# An antibody Fv against single-stranded DNA-binding protein from Flavobacteriaceae

Target sequence: MNGTINKVILLGNLGDDIKIHRFESNQLLARFPLATSESYTDKATQEKIQKTEWHTIVAKGKLAEVCQGNLHKGDKIYLEGKIKNRKWDDESGQTKYITEIYADKIEFISLKNP

Starting Fv, with heavy (H:) and light (L:) chains each numbered sequentially: VH: QVQLLESGGKLVKPGGSLRLSCAASGFTFSDYSMIWIRQAPGKGLEWISYISSDSSAIIYADSLMGRFTISRDNAKNSLYLQMNSLRTEDTAVYYCARVYLEFDFRIGTIQAIDHWGQGTLVTVSS VL: DIVMTQSPLSLPVTPGEPASISCRSSQSLEFSPGNNALEWYLQKPGQSPQLLIYLASKRASGVPDRFSGSGSGTDFTLKISRVEAEDAGVYYCMQSYRPPHTFGGGTKVEIK

A model of the two together, with the target as the first chain:
């Protein structure tokens, strides 16, 4: 038996409002950027340094509808999903590559900041 | 006829736990998002938690501070709310409710609470 | 969180007369051009709430046409053209724009 694992866990903030696309007959697809950040203190200067990574999130079907109806730019979410790599040729014939996170589960986090 | 029947509300001590249930009938439960809403005695309505039809999306109000867990069992037509670390301010009637949700390409996602259960009373007191 | 403010808190009304209830949100509820994530609910005495209006102005199934909703952005109004005895109860507005979805404080309509 050959088992593998393709699992992603992210906690981050939406970088833009959700874009909806029709994919195949009647299937909805939501795409949005998600930012994750980490910070550390430089020991020499005592300065706080922040690094941000951007992830392309894809949600399908009912999850896409719920996301579109409830998520807006800046909202914080927890998600679980899978990495999928895609390529295609654009209209100029250039091959494009993208890494996307296909969300399986999203938990909306609404925390007050003190 | 759409029916939502909550159960499990009772008197519990602060710090205790309680699990509420909601039995759904008269519609295809697995097609609908569901929510819990509460109403403290003599007070207004407070939205608590949301779960999508397939459990892929879950939303909690920040007032819960991670103490409550929403879940559903589509095979049993049932919605659940697990409540932990209960406090006196959690005393309320708890409603199970159904969400109408439809996507329209011109409008976007349309959503509203179109059916409410009768409620079950949770009392948190020493 | 989006704060929803209703006025008045209490509204005594003579049967047959109009009633008007105001709801204001702390931020715009317009999620697409001309479309607002605002609902109205009625809780009659001793009952659970019921949906009256969604999308700020659309009547739910079975709701009499004496109920109408209007407004956009941050200011919304529910009107009852001729109040009937069965219209007594507490009216709540709610935003469904951004979680947590939040209710107004309620307006108690009393028939006098």
């Amino acid at each position: 038996m050959n088992g593998t694992i393709n699992k992603v866990i992210l906690l981050g903030n939406l970088g833009d409002d959700i874009k909806i696309h029709r994919f195949e007959s009647n299937q909805l697809l939501a795409r949005f950027p998600l930012a994750t950040s980490e910070s550390y203190t430089d020991k020499a200067t005592q300065e706080k340094i922040q690094k941000t990574e951007w992830h392309t999130i894809v949600a399908k079907g009912k999850l896409a509808e719920v996301c579109q109806g409830n998520l807006h730019k800046g909202d914080k979410i927890y998600l679980e999903g899978k990495i999928k790599n895609r390529k295609w040729d654009d209209e100029s014939g250039q091959t494009k590559y993208i890494t996307e996170i296909y969300a399986d589960k999203i938990e909306f986090i609404s925390l007050k900041n003190p | 006829q759409v029916q939502l029947l909550e159960s499990g509300g009772k008197l519990v001590k602060p710090g205790g736990s309680l699990r509420l249930s909601c039995a759904a009938s008269g519609f295809t439960f697995s097609d609908y998002s569901m929510i819990w809403i509460r109403q403290a005695p003599g007070k207004g309505l407070e939205w608590i938690s949301y779960i999508s039809s397939d459990s892929s999306a879950i939303i909690y109000a920040d007032s819960l501070m991670g103490r409550f867990t929403i879940s559903r069992d589509n095979a049993k037509n049932s919605l659940y709310l697990q409540m932990n670390s209960l406090r006196t301010e959690d005393t309320a009637v708890y409603y199970c409710a159904r969400v109408y949700l439809e996507f329209d390409f011109r409008i976007g996602t349309i959503q509203a609470i179109d059916h409410w259960g009768q409620g079950t009373l949770v009392t948190v007191s020493s | 969180d989006i704060v929803m403010t209703q006025s008045p808190l209490s509204l005594p009304v003579t049967p047959g007369e109009p009633a008007s209830i105001s709801c204001r949100s702390s931020q715009s509820l317009e999620f697409s051009p001309g479309n607002n994530a605002l609902e109205w609910y009625l809780q009659k005495p001793g009952q659970s709430p019921q949906l009256l209006i969604y999308l700020a102005s659309k009547r739910a199934s079975g709701v009499p046409d004496r109920f109408s909703g209007s407004g956009s952005g941050t200011d919304f109004t529910l009107k009852i053209s001729r109040v009937e005895a069965e219209d007594a109860g507490v009216y709540y507005c709610m935003q469904s724009y951004r979680p947590p979805h939040t209710f107004g404080g309620g307006t108690k309509v009393e028939i006098k």

Every structure and outcome here was computed, not measured in an assay.

## Loops around the target's helix

We began with H:Ser33 to Asn and L:Pro99 to Trp, which likely made a far looser binder than the starting Fv, our working design. H:Ser33, in CDR-H1, had only grazed the target's Val66, while L:Pro99, in CDR-L3, had rested against Asn70 and Phe108 (unprefixed residues are the target's). The variant could not be placed reliably. Tryptophan may have crowded the proline's site, but either mutation could have been responsible.

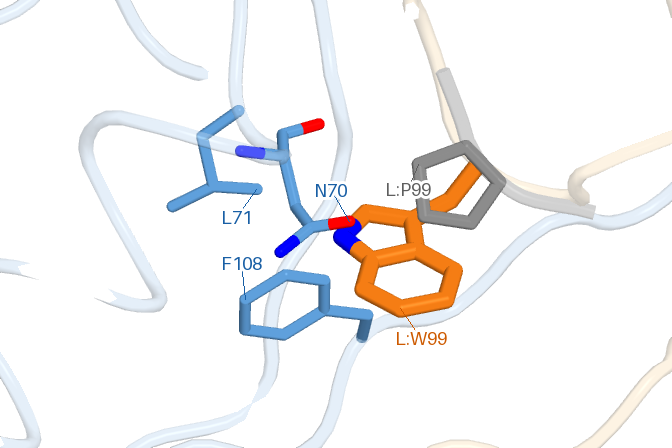
L:Pro99 to Trp, overlaid on the earlier pose near Asn70 and Phe108, with the old side chain gray, the new one orange and target residues blue. Dashes in these pictures mark polar contacts in a single prediction; a bond that most other predictions lack is treated as absent in the text.

Next came H:Phe103 to Met and H:Phe105 to Tyr, both in CDR-H3. One would have expected this variant to bind much more weakly than the working design. H:Phe103 had lain against Ile20, Leu28, Glu65 and Gln68, and H:Phe105 against Arg22 and Leu28. A flexible methionine may have covered that patch less well than a flat ring, though no dependable structure emerged to separate the two effects.

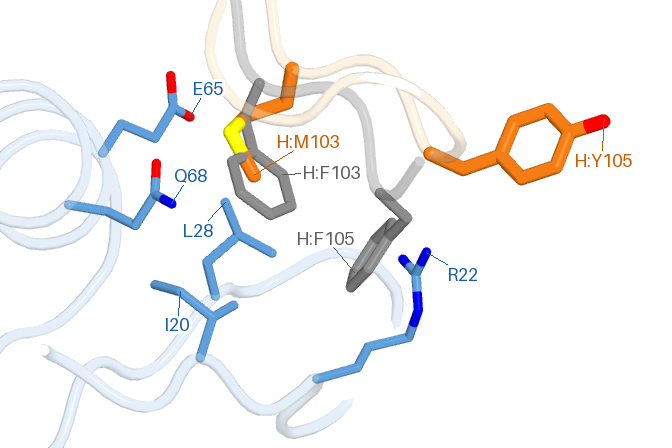
H:Phe103 to Met and H:Phe105 to Tyr, overlaid near Ile20, Arg22, Leu28, Glu65 and Gln68.

H:Phe105 to Trp with L:Tyr97 to Leu rendered the binder far less potent in the prediction. The first enlarged the ring beside Arg22 and Leu28. The second removed a CDR-L3 ring that had leaned on His72. L:Tyr97 had also hydrogen-bonded to His72 through its backbone, which leucine could in principle do, but the new contacts remained uncertain.

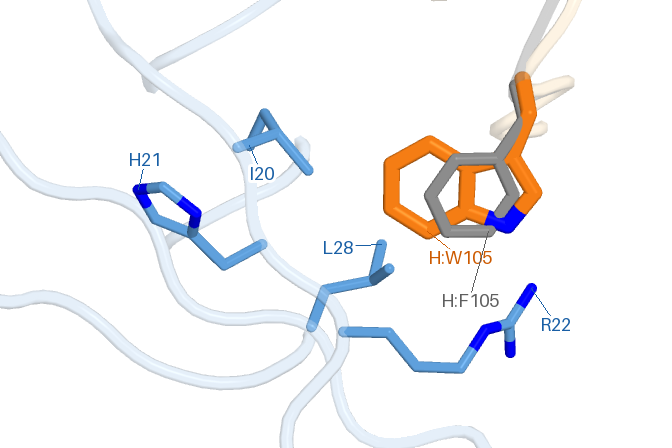
H:Phe105 to Trp, overlaid near Ile20, Arg22 and Leu28.

The variant with H:Ile59 to Val was predicted to be a much weaker hit than the working design. In CDR-H2, the isoleucine had touched both Asn70 and Phe108. Valine, one carbon shorter, reached only Phe108, which suggested that spanning the two mattered.

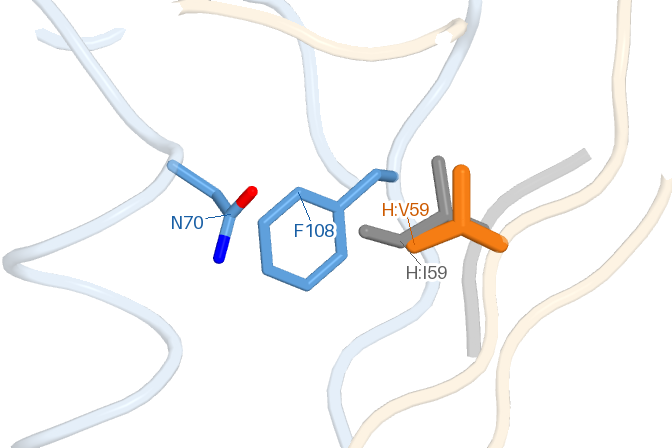
H:Ile59 to Val, with Asn70 and Phe108.

With H:Ser52 to Asp and H:Thr109 to Ser, the modelled binder gripped the target far worse. H:Ser52, in CDR-H2, had just brushed Val66. H:Thr109, in CDR-H3, had hydrogen-bonded to Gln68 and the backbone of Glu65, and packed against Gly69. No trustworthy complex resulted. Serine kept the hydroxyl, so the cost may have come from the missing methyl or from a charge beside the nonpolar Val66.

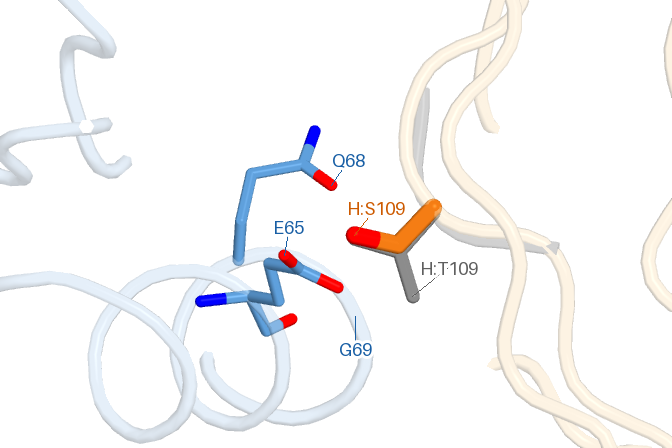
H:Thr109 to Ser, overlaid near Glu65, Gln68 and Gly69.

## CDR-L3 and the surface from Asn70 to Asp75

L:Arg98 to Gln likely made the binder far looser than the working design. The arginine had lain against His72 and formed a salt bridge with Asp75. Glutamine is polar but shorter and neutral, so it could not replace that charge pair, a plausible reason why the binding mode became uncertain.

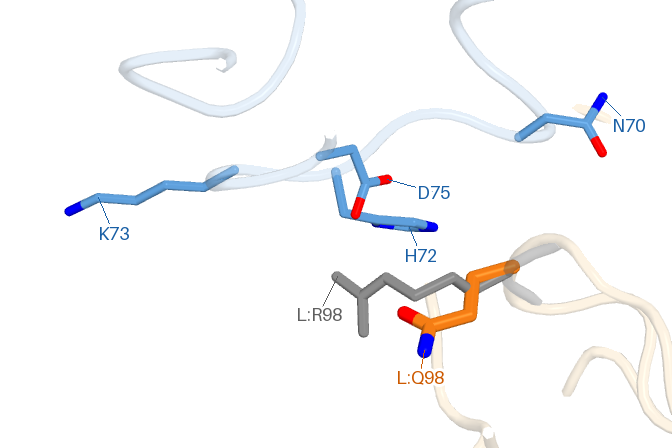
L:Arg98 to Gln, overlaid near His72 and Asp75.

One would have expected the L:Arg98 to Trp variant to bind much more weakly as well. A broad ring might have covered His72, but it offered Asp75 no positive charge, and no convincing arrangement was found. Bulk seemed no better a substitute than polarity.

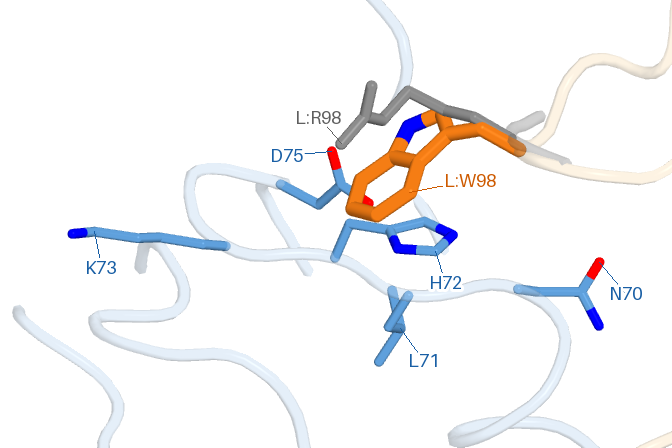
L:Arg98 to Trp, overlaid near His72, Lys73 and Asp75.

H:Ile59 to His rendered the binder far less potent, by prediction. A polar ring replaced the branched hydrocarbon against Asn70 and Phe108, and the Fv lost its well-defined position. Taken with valine, this suggested that the site needed both the reach and the nonpolar shape of isoleucine.

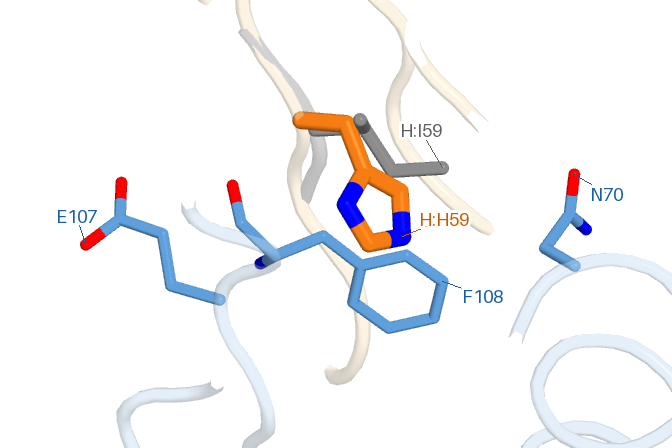
H:Ile59 to His, overlaid near Asn70, Glu107 and Phe108.

Pairing H:Phe105 to Trp with L:Pro99 to Leu gave a far weaker predicted hit than the working design. The larger ring again replaced the one beside Arg22 and Leu28, while leucine removed proline's backbone constraint next to Asn70 and Phe108. The pose was unreliable, and since H:Trp105 never appeared alone, its share of the loss stayed unknown.

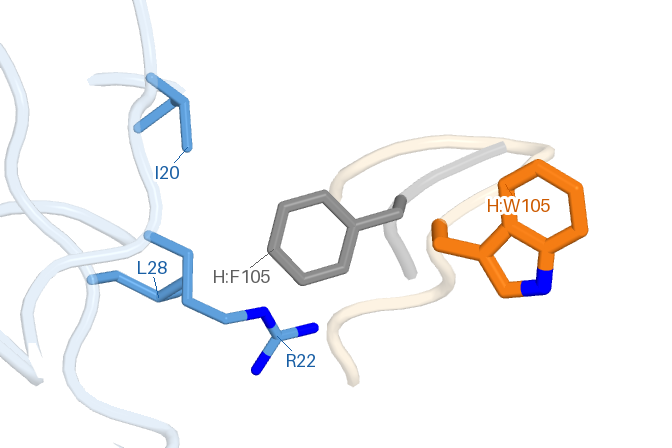
H:Phe105 to Trp, overlaid beside Ile20, Arg22 and Leu28.

## CDR-H2, the target's strands and the helix face

With H:Ile58 to Tyr and H:Phe105 to Asp, the binder was predicted to grip the target far better, and this became the working design. H:Ile58 had paired its backbone with those of Ile106 and Phe108 and touched Glu107. Tyrosine kept all of that and also reached Lys105, whose long side chain can lie against a ring. H:Asp105 exchanged packing on Arg22 and Leu28 for a salt bridge with Arg22. Either mutation, or both, could have supplied the gain.

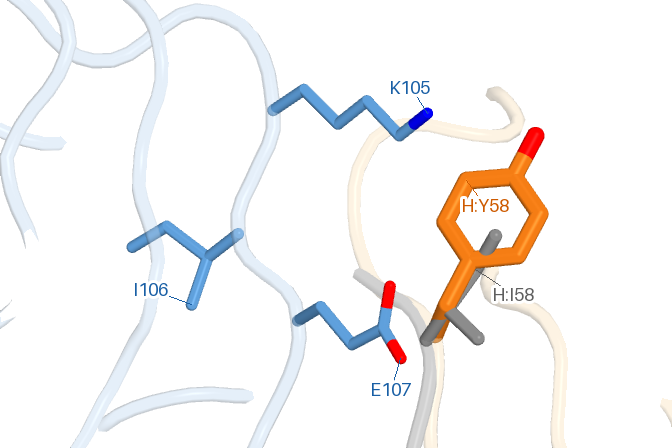
H:Ile58 to Tyr, with Lys105, Ile106 and Glu107.

Reverting H:Tyr58 to Ile likely made the binder looser than the new working design. The backbone hydrogen bonds survived, but the packing against Lys105 and Glu107 disappeared. This isolated a contribution from the tyrosine, which we kept. The loss was smaller than the preceding gain, hinting that H:Asp105 had helped too.

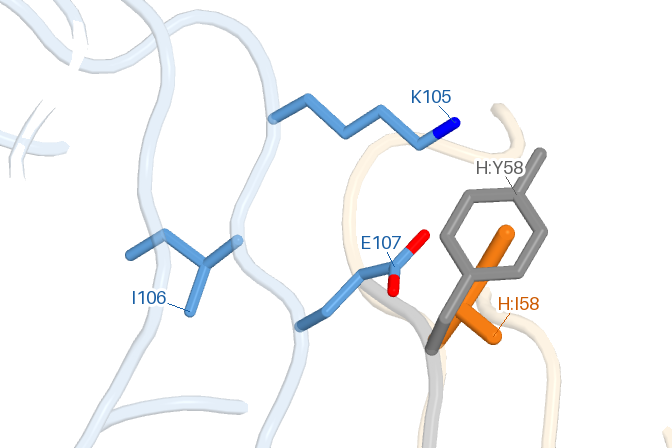
H:Tyr58 to Ile, with Lys105, Ile106 and Glu107.

One would have expected the H:Ala57 to Phe variant to bind more tightly than the working design, which it replaced. Alanine had touched only Val66. The ring contacted Leu63, Val66, Cys67, Asn70, Leu71 and Ile106, and H:Ser52 now settled against Val66 too. Phenylalanine appeared to fill a largely hydrophobic hollow between helix and strand that a methyl group had left open.

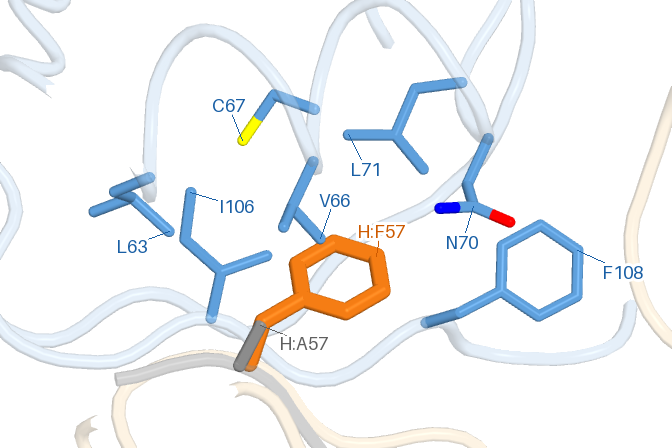
H:Ala57 to Phe, with Leu63, Val66, Cys67, Asn70, Leu71 and Ile106.

## CDR-L3 beside Asn70 and Asp75

On this background, L:Arg98 to Trp rendered the binder far less potent in the model. The arginine's remaining contact had been its salt bridge with Asp75, and with tryptophan there was again no credible pose. The added heavy-chain packing apparently could not compensate.

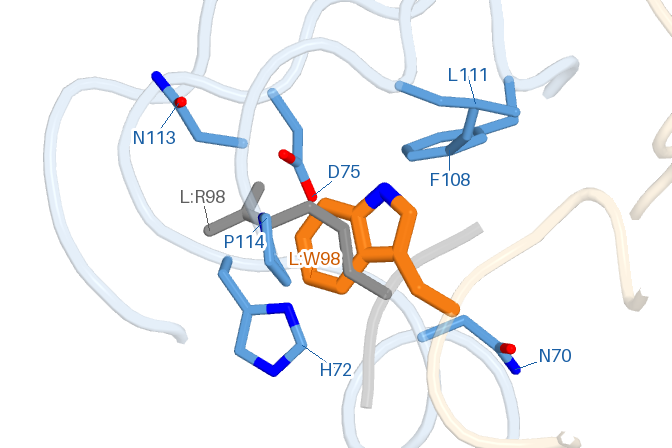
L:Arg98 to Trp, with Asn70, His72, Asp75 and Phe108.

The binder with L:Pro99 to Val and L:His101 to Thr was computed to be a much weaker hit than the working design. The proline had packed against Asn70 and Phe108, and the histidine, also in CDR-L3, had hydrogen-bonded to Asn70. Valine may have loosened the loop, or threonine may have been too short for that bond. The structure was too uncertain to say.

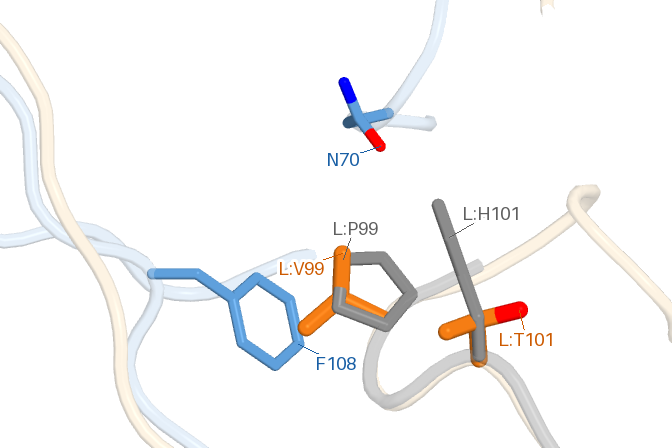
L:Pro99 to Val and L:His101 to Thr, overlaid near Asn70 and Phe108.

With L:Arg98 to Thr, the predicted grip on the target was far worse. Short, neutral threonine could not reproduce the salt bridge to Asp75, and the complex was poorly defined. Three quite different replacements had now fared alike, pointing to the long, positively charged side chain they all lacked.

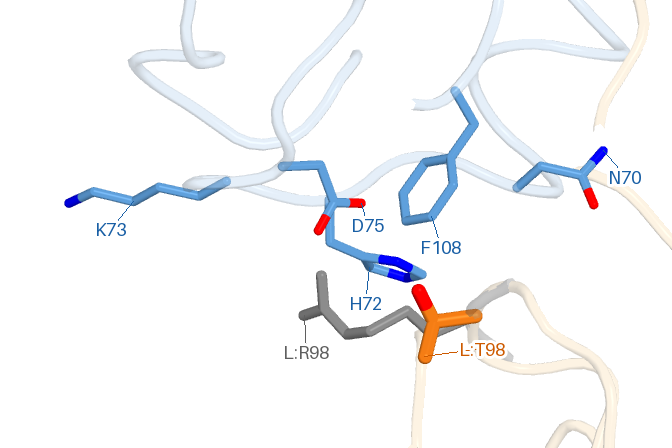
L:Arg98 to Thr, overlaid near His72, Lys73 and Asp75.

## The heavy chain along the helix

H:Gly108 to Lys likely made the binder far looser than the working design. This CDR-H3 glycine had scarcely met Gln68, so its contacts did not explain the result, and the variant gave no reliable pose. The loop may have needed glycine's flexibility or small size.

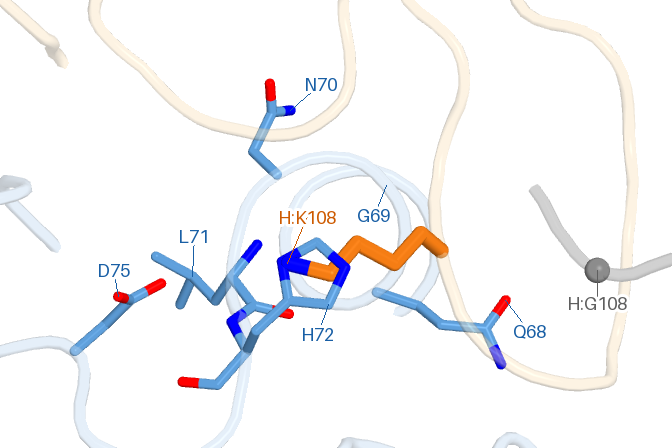
H:Gly108 to Lys, overlaid near Gln68, Gly69 and Asn70.

One would have expected the variant with H:Phe57 to Ile and H:Leu101 to Glu to bind much more weakly than the working design. Isoleucine kept Leu63 and Val66 and picked up Phe108, but lost Cys67, Asn70, Leu71 and Ile106. In CDR-H3, glutamate traded leucine's packing on Glu65 and Val66 for a salt bridge with Lys62.

Elsewhere, the backbones of H:Glu102 and H:Phe103 gained hydrogen bonds to Glu65, and H:Asp105 packed against Arg22. However, H:Ser52 left Val66, H:Tyr60 left Glu107, and H:Gln111 lost its hydrogen bond to Asn70. The new polar contacts seemingly did not repay these losses, though neither mutation could be blamed alone.

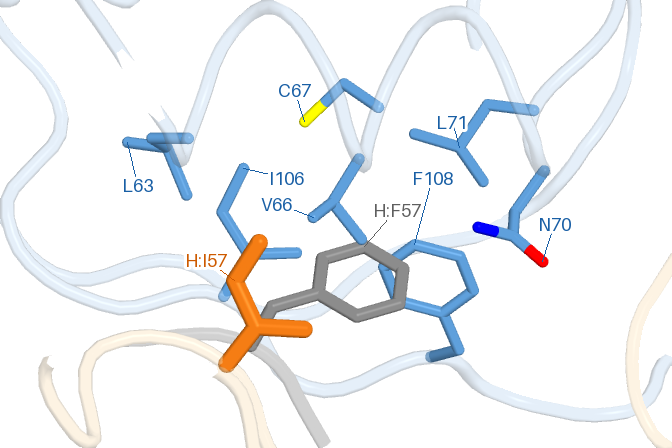
H:Phe57 to Ile, with Leu63, Val66, Cys67, Asn70, Leu71, Ile106 and Phe108.

## The whole interface

The best design carried H:Ala57 to Phe, H:Ile58 to Tyr and H:Phe105 to Asp. Its interface was confidently modelled, and it was predicted to bind far better than the starting Fv.

Final sequence: VH: QVQLLESGGKLVKPGGSLRLSCAASGFTFSDYSMIWIRQAPGKGLEWISYISSDSSFYIYADSLMGRFTISRDNAKNSLYLQMNSLRTEDTAVYYCARVYLEFDDRIGTIQAIDHWGQGTLVTVSS VL: DIVMTQSPLSLPVTPGEPASISCRSSQSLEFSPGNNALEWYLQKPGQSPQLLIYLASKRASGVPDRFSGSGSGTDFTLKISRVEAEDAGVYYCMQSYRPPHTFGGGTKVEIK

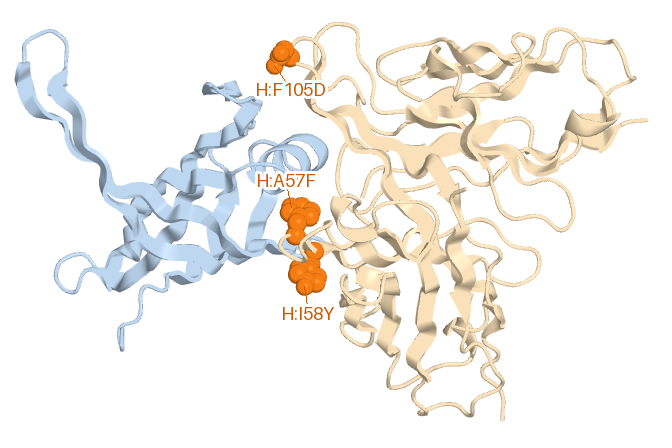
The final complex, with the target pale blue, the binder pale orange and the side chains that differ from the start as orange spheres.

So what did this target want? The predictions favored an aromatic ring at H:57 to fill the hollow between the helix and Ile106, tyrosine at H:58 against Lys105 and Glu107, and isoleucine at H:59 to span Asn70 and Phe108. The backbones of H:Ser56 and H:Tyr58 paired with that same target strand. Around this core, the predictions favored complementary charges: arginine at L:98 for Asp75 and, less certainly, aspartate at H:105 for Arg22.

They also favored keeping H:Leu101 and H:Phe103 for packing, L:Tyr97 against His72, L:Pro99 against Phe108, and the hydrogen bonds of H:Thr109 and L:His101 to the helix, although these positions were only changed in pairs. The clearest things to avoid were a neutral residue at L:98, a shorter or polar one at H:59, and a bulky, charged replacement for H:Gly108.